The target is the death domain-containing protein of Amphimedon queenslandica.

Target sequence: MASFGAISILYGRTLNIGDLDEVIALLERHNYSKASYNRLGLRLKISQNTLEKIKKDYREVDPCFTECLASWLRKADGVKKPTIGTLIAALRGIGENAVADGIDRERQ

Starting nanobody, numbered sequentially: EVQLQASGGGLVQAGGSLRLSCAASGSTGNIIHLAWYRQSPGKERELVAKSIPRVIISADSVKGRFTISNDAAKNTVDLQMNSLKPEDTAVYYCNAFYRVIVGGRLGYAYVWGQGTQVTVSS

All structures and mutation effects here come from computation, and none has been measured experimentally.

The first step introduces p.Ile57Val + p.Phe97Met + p.Tyr98Phe, and predicted affinity is much higher. In CDR2, Val57 keeps isoleucine's packing against target Ile17 and Gly18. In CDR3, Met97 touches only target Asp21, where phenylalanine also reached Glu22 and Ala25, and position 98 makes no steady contact either way. The pose shifts and binder Val55 meets target Leu20, so a better overall seating may explain the gain. This variant becomes the reference.

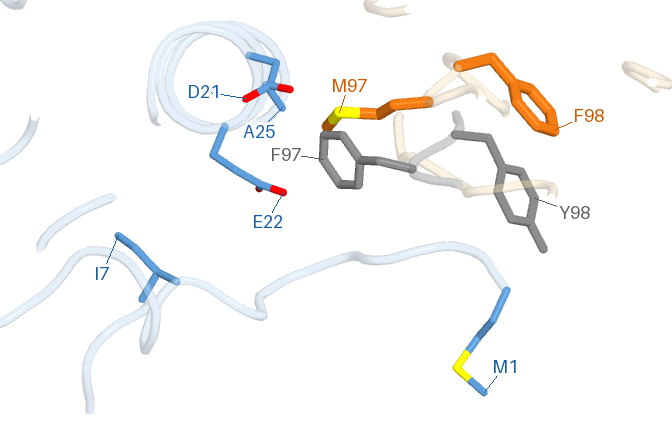
p.Phe97Met and p.Tyr98Phe with target Asp21, Glu22 and Ala25; old side chains are gray, new ones orange and target residues blue. These views use one predicted model apiece and draw its polar contacts as dashes; the discussion ignores those that don't recur across predictions.

Next, p.Val57Ser + p.Val102Lys is predicted to be severely damaging. No reliable binding mode emerges. The valines lay against target Ile17 and Gly18 (position 57) and Phe4 (position 102), nonpolar surfaces that probably suit a hydroxyl or a charge poorly.

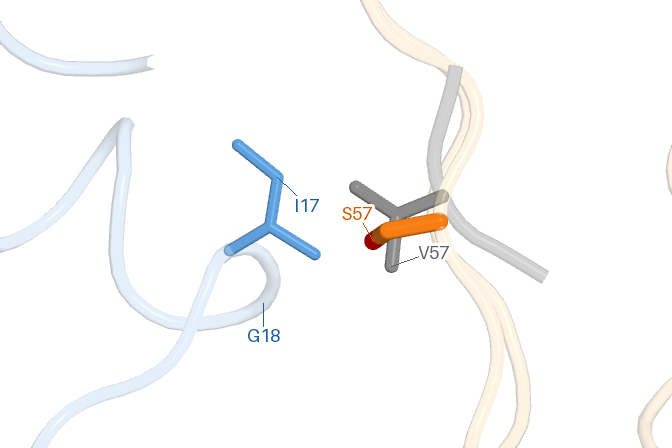
p.Val57Ser with target Ile17 and Gly18.

With p.Arg105Lys + p.Leu106Asn + p.Tyr108Phe, predicted affinity is lower. Position 105 stays off the target, while Asn106 trades leucine's packing on target Glu28 for a backbone hydrogen bond to Arg29. Phe108 loses tyrosine's hydrogen bonds to target Ser3, Ala25 and Glu28. The binder shifts, breaking its salt bridges from Lys50 to target Asp21 and from Arg99 to target Glu28, although Lys50 pairs with Glu22 instead.

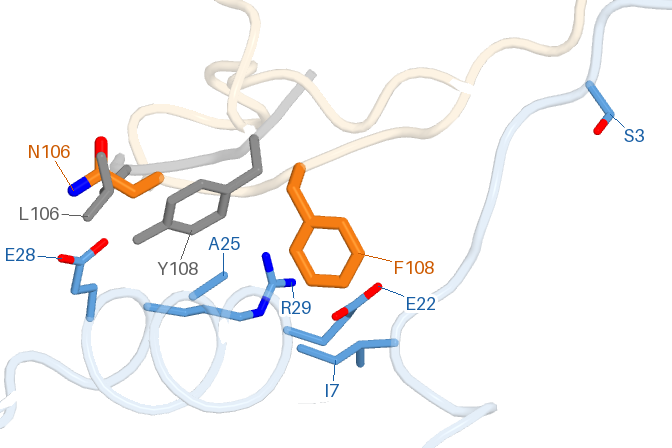
p.Tyr108Phe and p.Leu106Asn with target Ser3, Ala25, Glu28 and Arg29.

The pair p.Arg105Gly + p.Tyr108Phe gives much lower predicted affinity. Phe108 still rests on target Ala25 and Arg29, but its hydrogen bonds and the same two salt bridges disappear. Position 105 has no steady contact, so any cost of glycine may come from loosening CDR3.

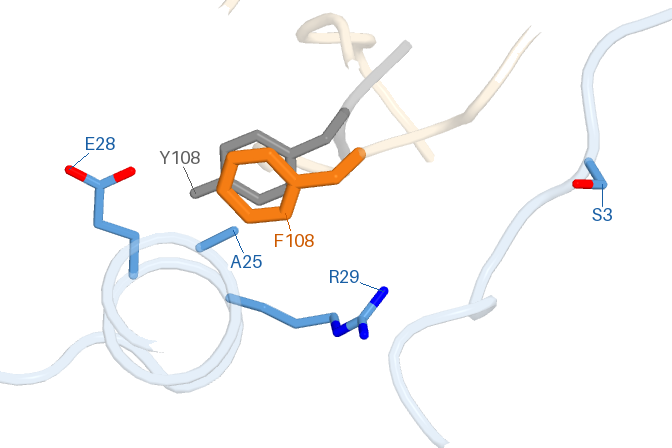
p.Tyr108Phe with target Ser3, Ala25, Glu28 and Arg29.

The step p.Arg105Met + p.Gly107Leu is predicted to be damaging. Met105 remains out of contact, and Leu107 leans on target Phe4, which glycine only grazed. That added packing may not repay the loss of the hydrogen bond from binder Tyr108 to the backbone of target Ala25.

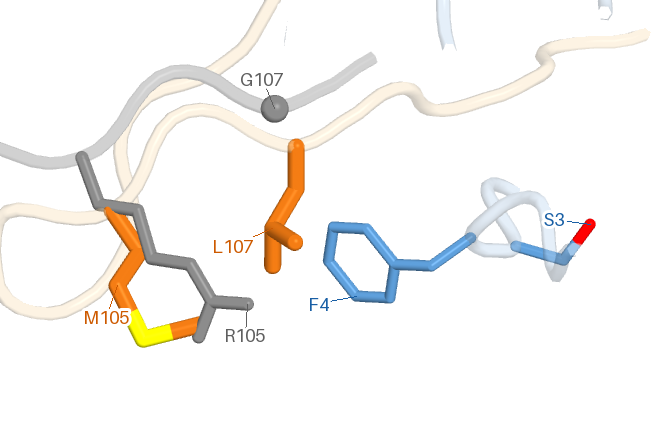
p.Gly107Leu and p.Arg105Met with target Ser3 and Phe4.

Predicted affinity is lower for p.Met97Phe + p.Tyr108Phe. The restored Phe97 again covers target Asp21, Glu22 and Ala25, but position 108 gives up its hydrogen bonds. Binder Val55 leaves target Leu20, and binder Arg99 loses target Glu28. Broader packing at one position does not appear to offset these losses.

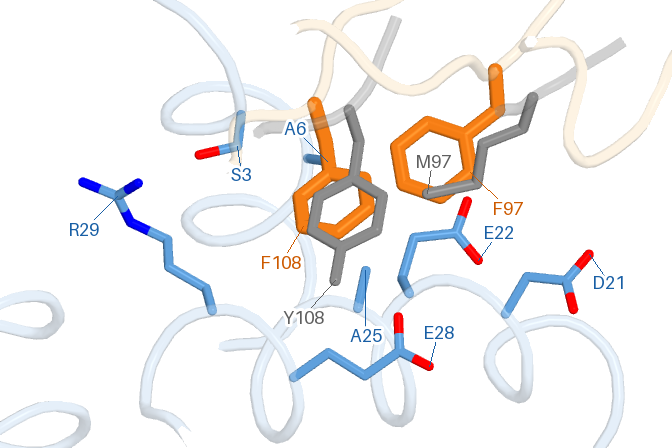
p.Tyr108Phe and p.Met97Phe with target Asp21, Glu22, Ala25, Glu28 and Arg29.

Introducing p.Val102Pro + p.Leu106Val is predicted to be highly damaging. Pro102 only brushes target Phe4, against which valine packed, and the shorter Val106 contacts target Arg29 instead of Glu28. Both replacements restrict the backbone, which may also disfavor the shape CDR3 needs.

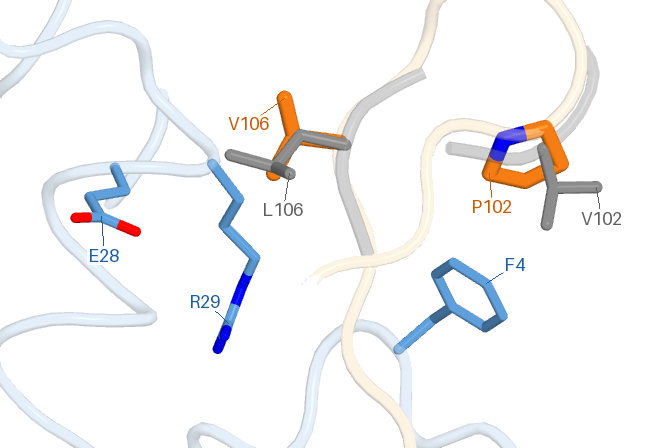
p.Leu106Val and p.Val102Pro with target Phe4, Glu28 and Arg29.

For p.Ile52Val + p.Val57Leu + p.Leu106Tyr, predicted affinity is much lower. The complex cannot be modelled with confidence. The original side chains touched target Leu20 and Asp21 (position 52), Ile17 and Gly18 (57), and Glu28 (106). The bulkier residues at 57 or 106 may fit poorly, but the three effects cannot be separated.

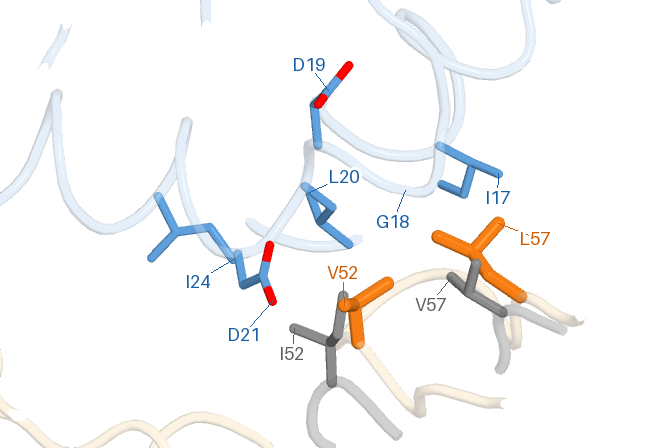
p.Val57Leu and p.Ile52Val, overlaid on the earlier pose, with target Ile17, Gly18, Leu20 and Asp21.

The combination p.His33Ala + p.Ile52Tyr + p.Tyr108Lys is predicted to be strongly damaging. Alanine cannot make the hydrogen bond from CDR1 to target Asp21, and Lys108 keeps only the backbone bond to target Ser3, losing the ring's packing on Ala25 and Arg29. Tyr52 adds a hydrogen bond to target Asp21 and reaches Thr66, but the binder moves and its Lys50 lets go of target Gly18.

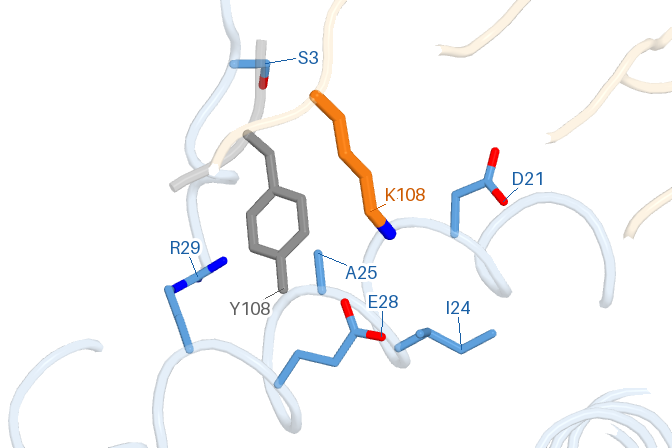
p.Tyr108Lys with target Ser3, Ala25, Glu28 and Arg29.

With p.Ile56Val + p.Arg105Lys + p.Tyr108Phe, predicted affinity is lower. Position 56 loses a marginal contact with target Arg74, and 105 still has no steady partner. Phe108, stripped of hydrogen bonds, settles against target Ala6, Glu22 and Ala25. Binder Lys50 switches its salt bridge from target Asp21 to Glu22 and binder Val55 leaves target Leu20, suggesting a less favorable seating of CDR2.

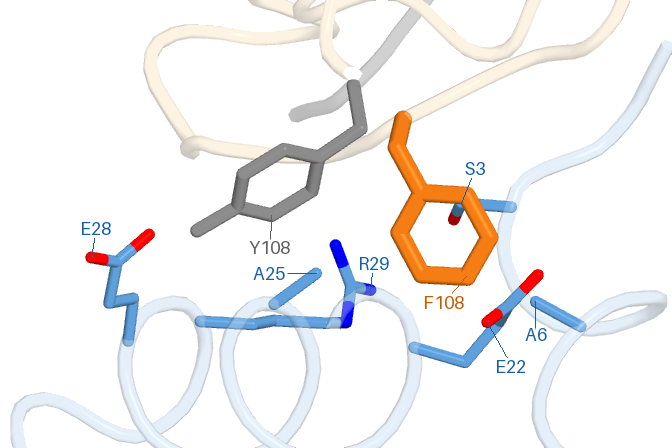
p.Tyr108Phe with target Ala6, Glu22, Ala25, Glu28 and Arg29.

The step p.Val57Thr + p.Arg105Gly + p.Gly107Gln leaves predicted affinity much lower. No dependable pose is found. Threonine is shaped like valine but would bring a hydroxyl to target Ile17. Moving a glycine from 107 to 105 could also reshape CDR3, so the cause is uncertain.

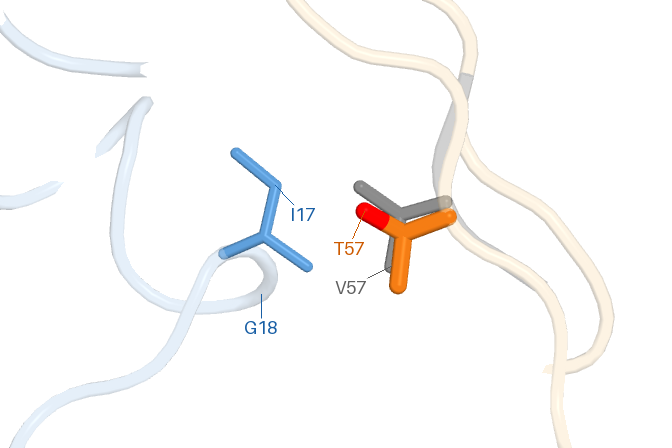
p.Val57Thr, overlaid on the earlier pose, with target Ile17 and Gly18.

Together, p.Ile56Met + p.Tyr108Phe + p.Tyr110Gly are predicted to be severely damaging. Again there is no trustworthy model of the complex. Ile56 had little contact to lose, but the tyrosine side chains hydrogen-bonded to target Glu28 (position 108) and Glu22 (110), which neither replacement can do. Glycine may additionally destabilize the base of CDR3.

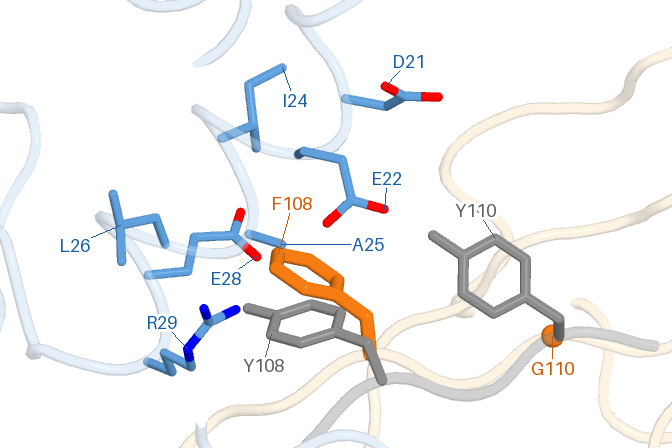
p.Tyr108Phe and p.Tyr110Gly, overlaid on the earlier pose, with target Glu22, Ala25, Glu28 and Arg29.

Predicted affinity is much lower with p.Ile56Glu + p.Leu106Arg + p.Tyr108Ser. Although Glu56 and Arg106 could in principle pair with target Arg74 and Glu28, no convincing pose forms. Serine removes the ring that covered target Ala25 and Arg29, a plausible contributor.

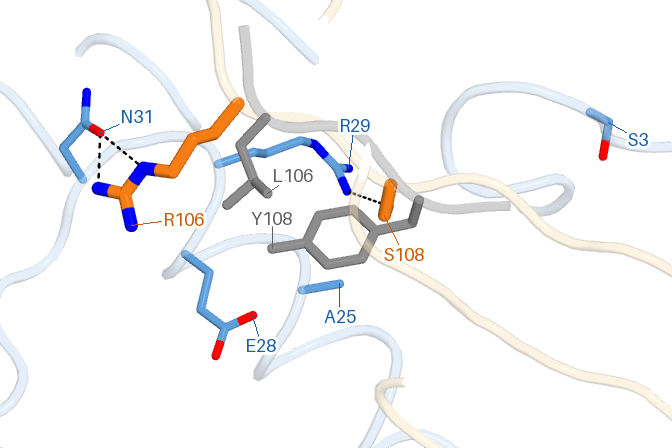
p.Tyr108Ser and p.Leu106Arg with target Ala25, Glu28 and Arg29.

The set p.His33Ser + p.Tyr108Phe + p.Tyr110Leu is predicted to be advantageous. Ser33 preserves the hydrogen bond to target Asp21 and also packs against it. Phe108 lies across target Ala25, Glu28 and Arg29, while Leu110 exchanges tyrosine's bond to target Glu22 for a backbone bond with Ser3. Binder Val55 gains target Ala70, and this time the salt bridges of binder Lys50 and Arg99 both survive. The effect of Phe108 therefore seems to depend on the accompanying mutations. This is the new reference.

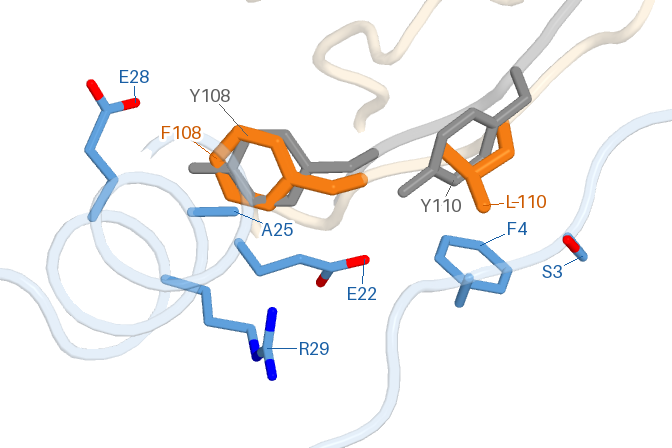
p.Tyr108Phe and p.Tyr110Leu with target Ser3, Glu22, Ala25, Glu28 and Arg29.

Adding p.Met97Tyr + p.Val100Trp + p.Gly107Phe makes predicted affinity much lower. Tyr97 hydrogen-bonds to target Glu22 and reaches Ala25 but leaves Asp21. Trp100 loses valine's contact with target Phe4, and Phe107 finds no steady partner. Binder Val55 also slips off target Ala70. The added rings may be too bulky for this fit.

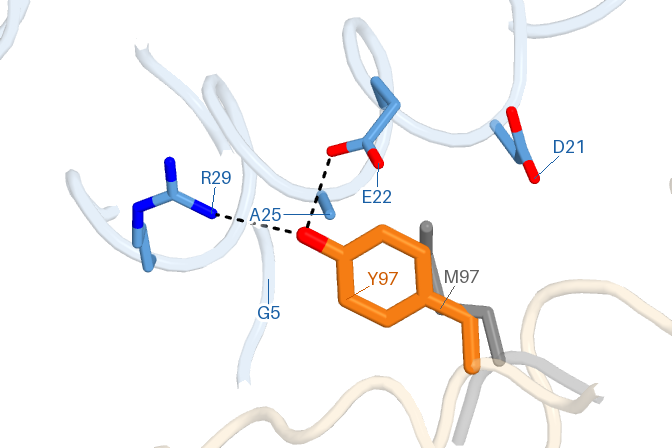
p.Met97Tyr with target Asp21, Glu22 and Ala25.

The step p.Ile52Asp + p.Val57Ile + p.Leu106Ile is predicted to be highly damaging. It yields no credible binding mode. Asp52 would put a negative charge beside target Leu20 and the like-charged Asp21. That looks a likelier cause than the two conservative swaps, especially as the starting design docked with Ile57.

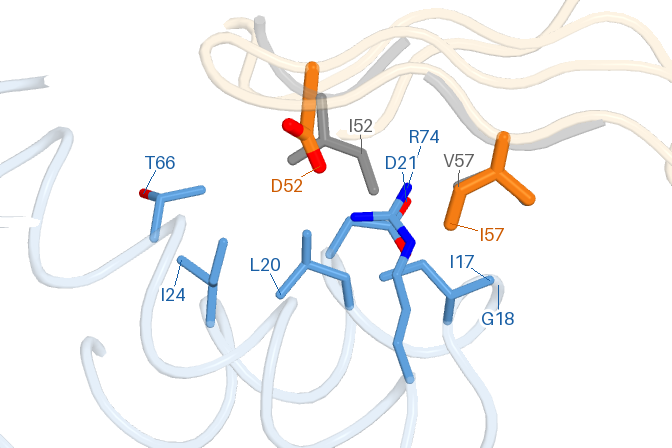
p.Ile52Asp and p.Val57Ile, overlaid on the earlier pose, with target Ile17, Leu20 and Asp21.

For p.Arg105Ser + p.Leu106Ser, predicted affinity is lower. Position 105 remains away from the target, and Ser106 only skims target Glu28 and Arg29. Leucine's packing against Glu28, probably along the nonpolar stem of that side chain, is the clearest loss.

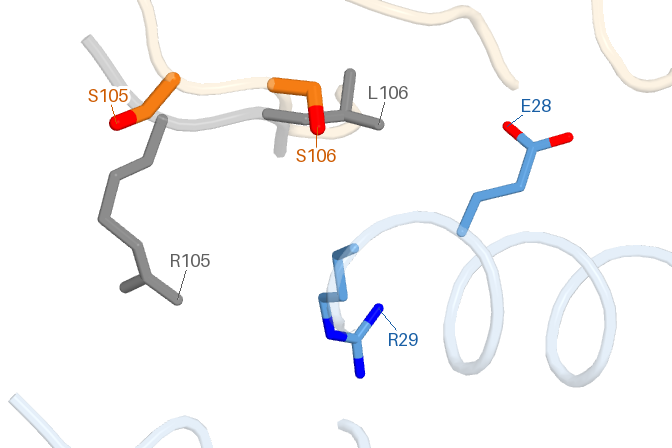
p.Leu106Ser and p.Arg105Ser with target Glu28 and Arg29.

The mutations p.Ile52Thr + p.Arg99Phe + p.Val102Leu are predicted to be damaging. Thr52 hydrogen-bonds to target Asp21 but abandons Leu20, and Leu102 loses target Phe4. Phe99 packs on target Ala25 and Arg29, relieving the like-charge approach to Lys34 at the price of the Glu28 salt bridge. The pose shifts, and binder Ser33 moves from target Asp21 to Glu22.

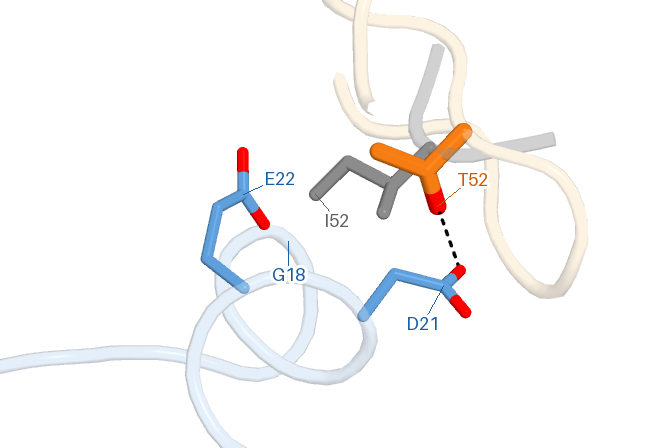
p.Ile52Thr, with the old binder overlaid on the new pose, and target Gly18, Asp21 and Glu22.

With p.Ile52Val + p.Gly107Asp, predicted affinity is higher. Val52 retains the packing on target Leu20 and Asp21, so it was probably not the main problem when combined earlier with Leu57 and Tyr106. Asp107 forms a salt bridge with target Arg29, where glycine merely grazed Phe4, and binder Met97 now reaches target Phe4. The new charge pair is a plausible source of the gain, though it is not tested alone. Both mutations enter the reference.

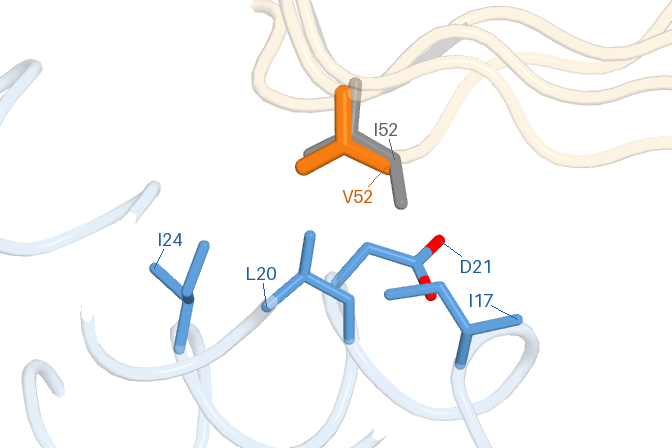
p.Ile52Val with target Ile17, Leu20, Asp21 and Ile24.

This last reference is the best design overall, with a confidently modelled interface and much higher predicted affinity than the start. It carries p.His33Ser + p.Ile52Val + p.Ile57Val + p.Phe97Met + p.Tyr98Phe + p.Gly107Asp + p.Tyr108Phe + p.Tyr110Leu.

Final sequence: EVQLQASGGGLVQAGGSLRLSCAASGSTGNIISLAWYRQSPGKERELVAKSVPRVIVSADSVKGRFTISNDAAKNTVDLQMNSLKPEDTAVYYCNAMFRVIVGGRLDFALVWGQGTQVTVSS

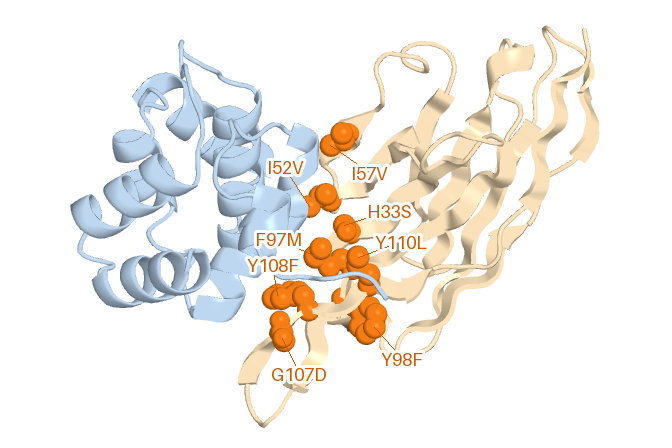
The final complex, with the target pale blue, the binder pale orange and side chains that differ from the start as orange spheres.

Since every step changes several residues, the preferences at individual positions are inferences. The predictions favor a binder that surrounds target Asp21 with a hydrogen-bonding side chain at 33, lysine at 50 and methionine at 97. They favor compact aliphatic residues at binder 52, 55 and 57 against target Ile17, Leu20 and Ala70. In CDR3, they favor complementary charges, Arg99 for target Glu28 and Asp107 for target Arg29, backed by packing from Leu106 and an aromatic ring at 108 over target Ala25. Nonpolar binder residues, including Phe108 and Leu110, cover target Phe4.

The predictions disfavor combinations that put polar or charged residues at binder 52 or 57, remove the ring at 108, add bulky rings to CDR3, or replace Val102 or Leu106. Every variant that alters binder Arg105 also has lower predicted affinity, though its lack of steady contacts leaves its role unexplained.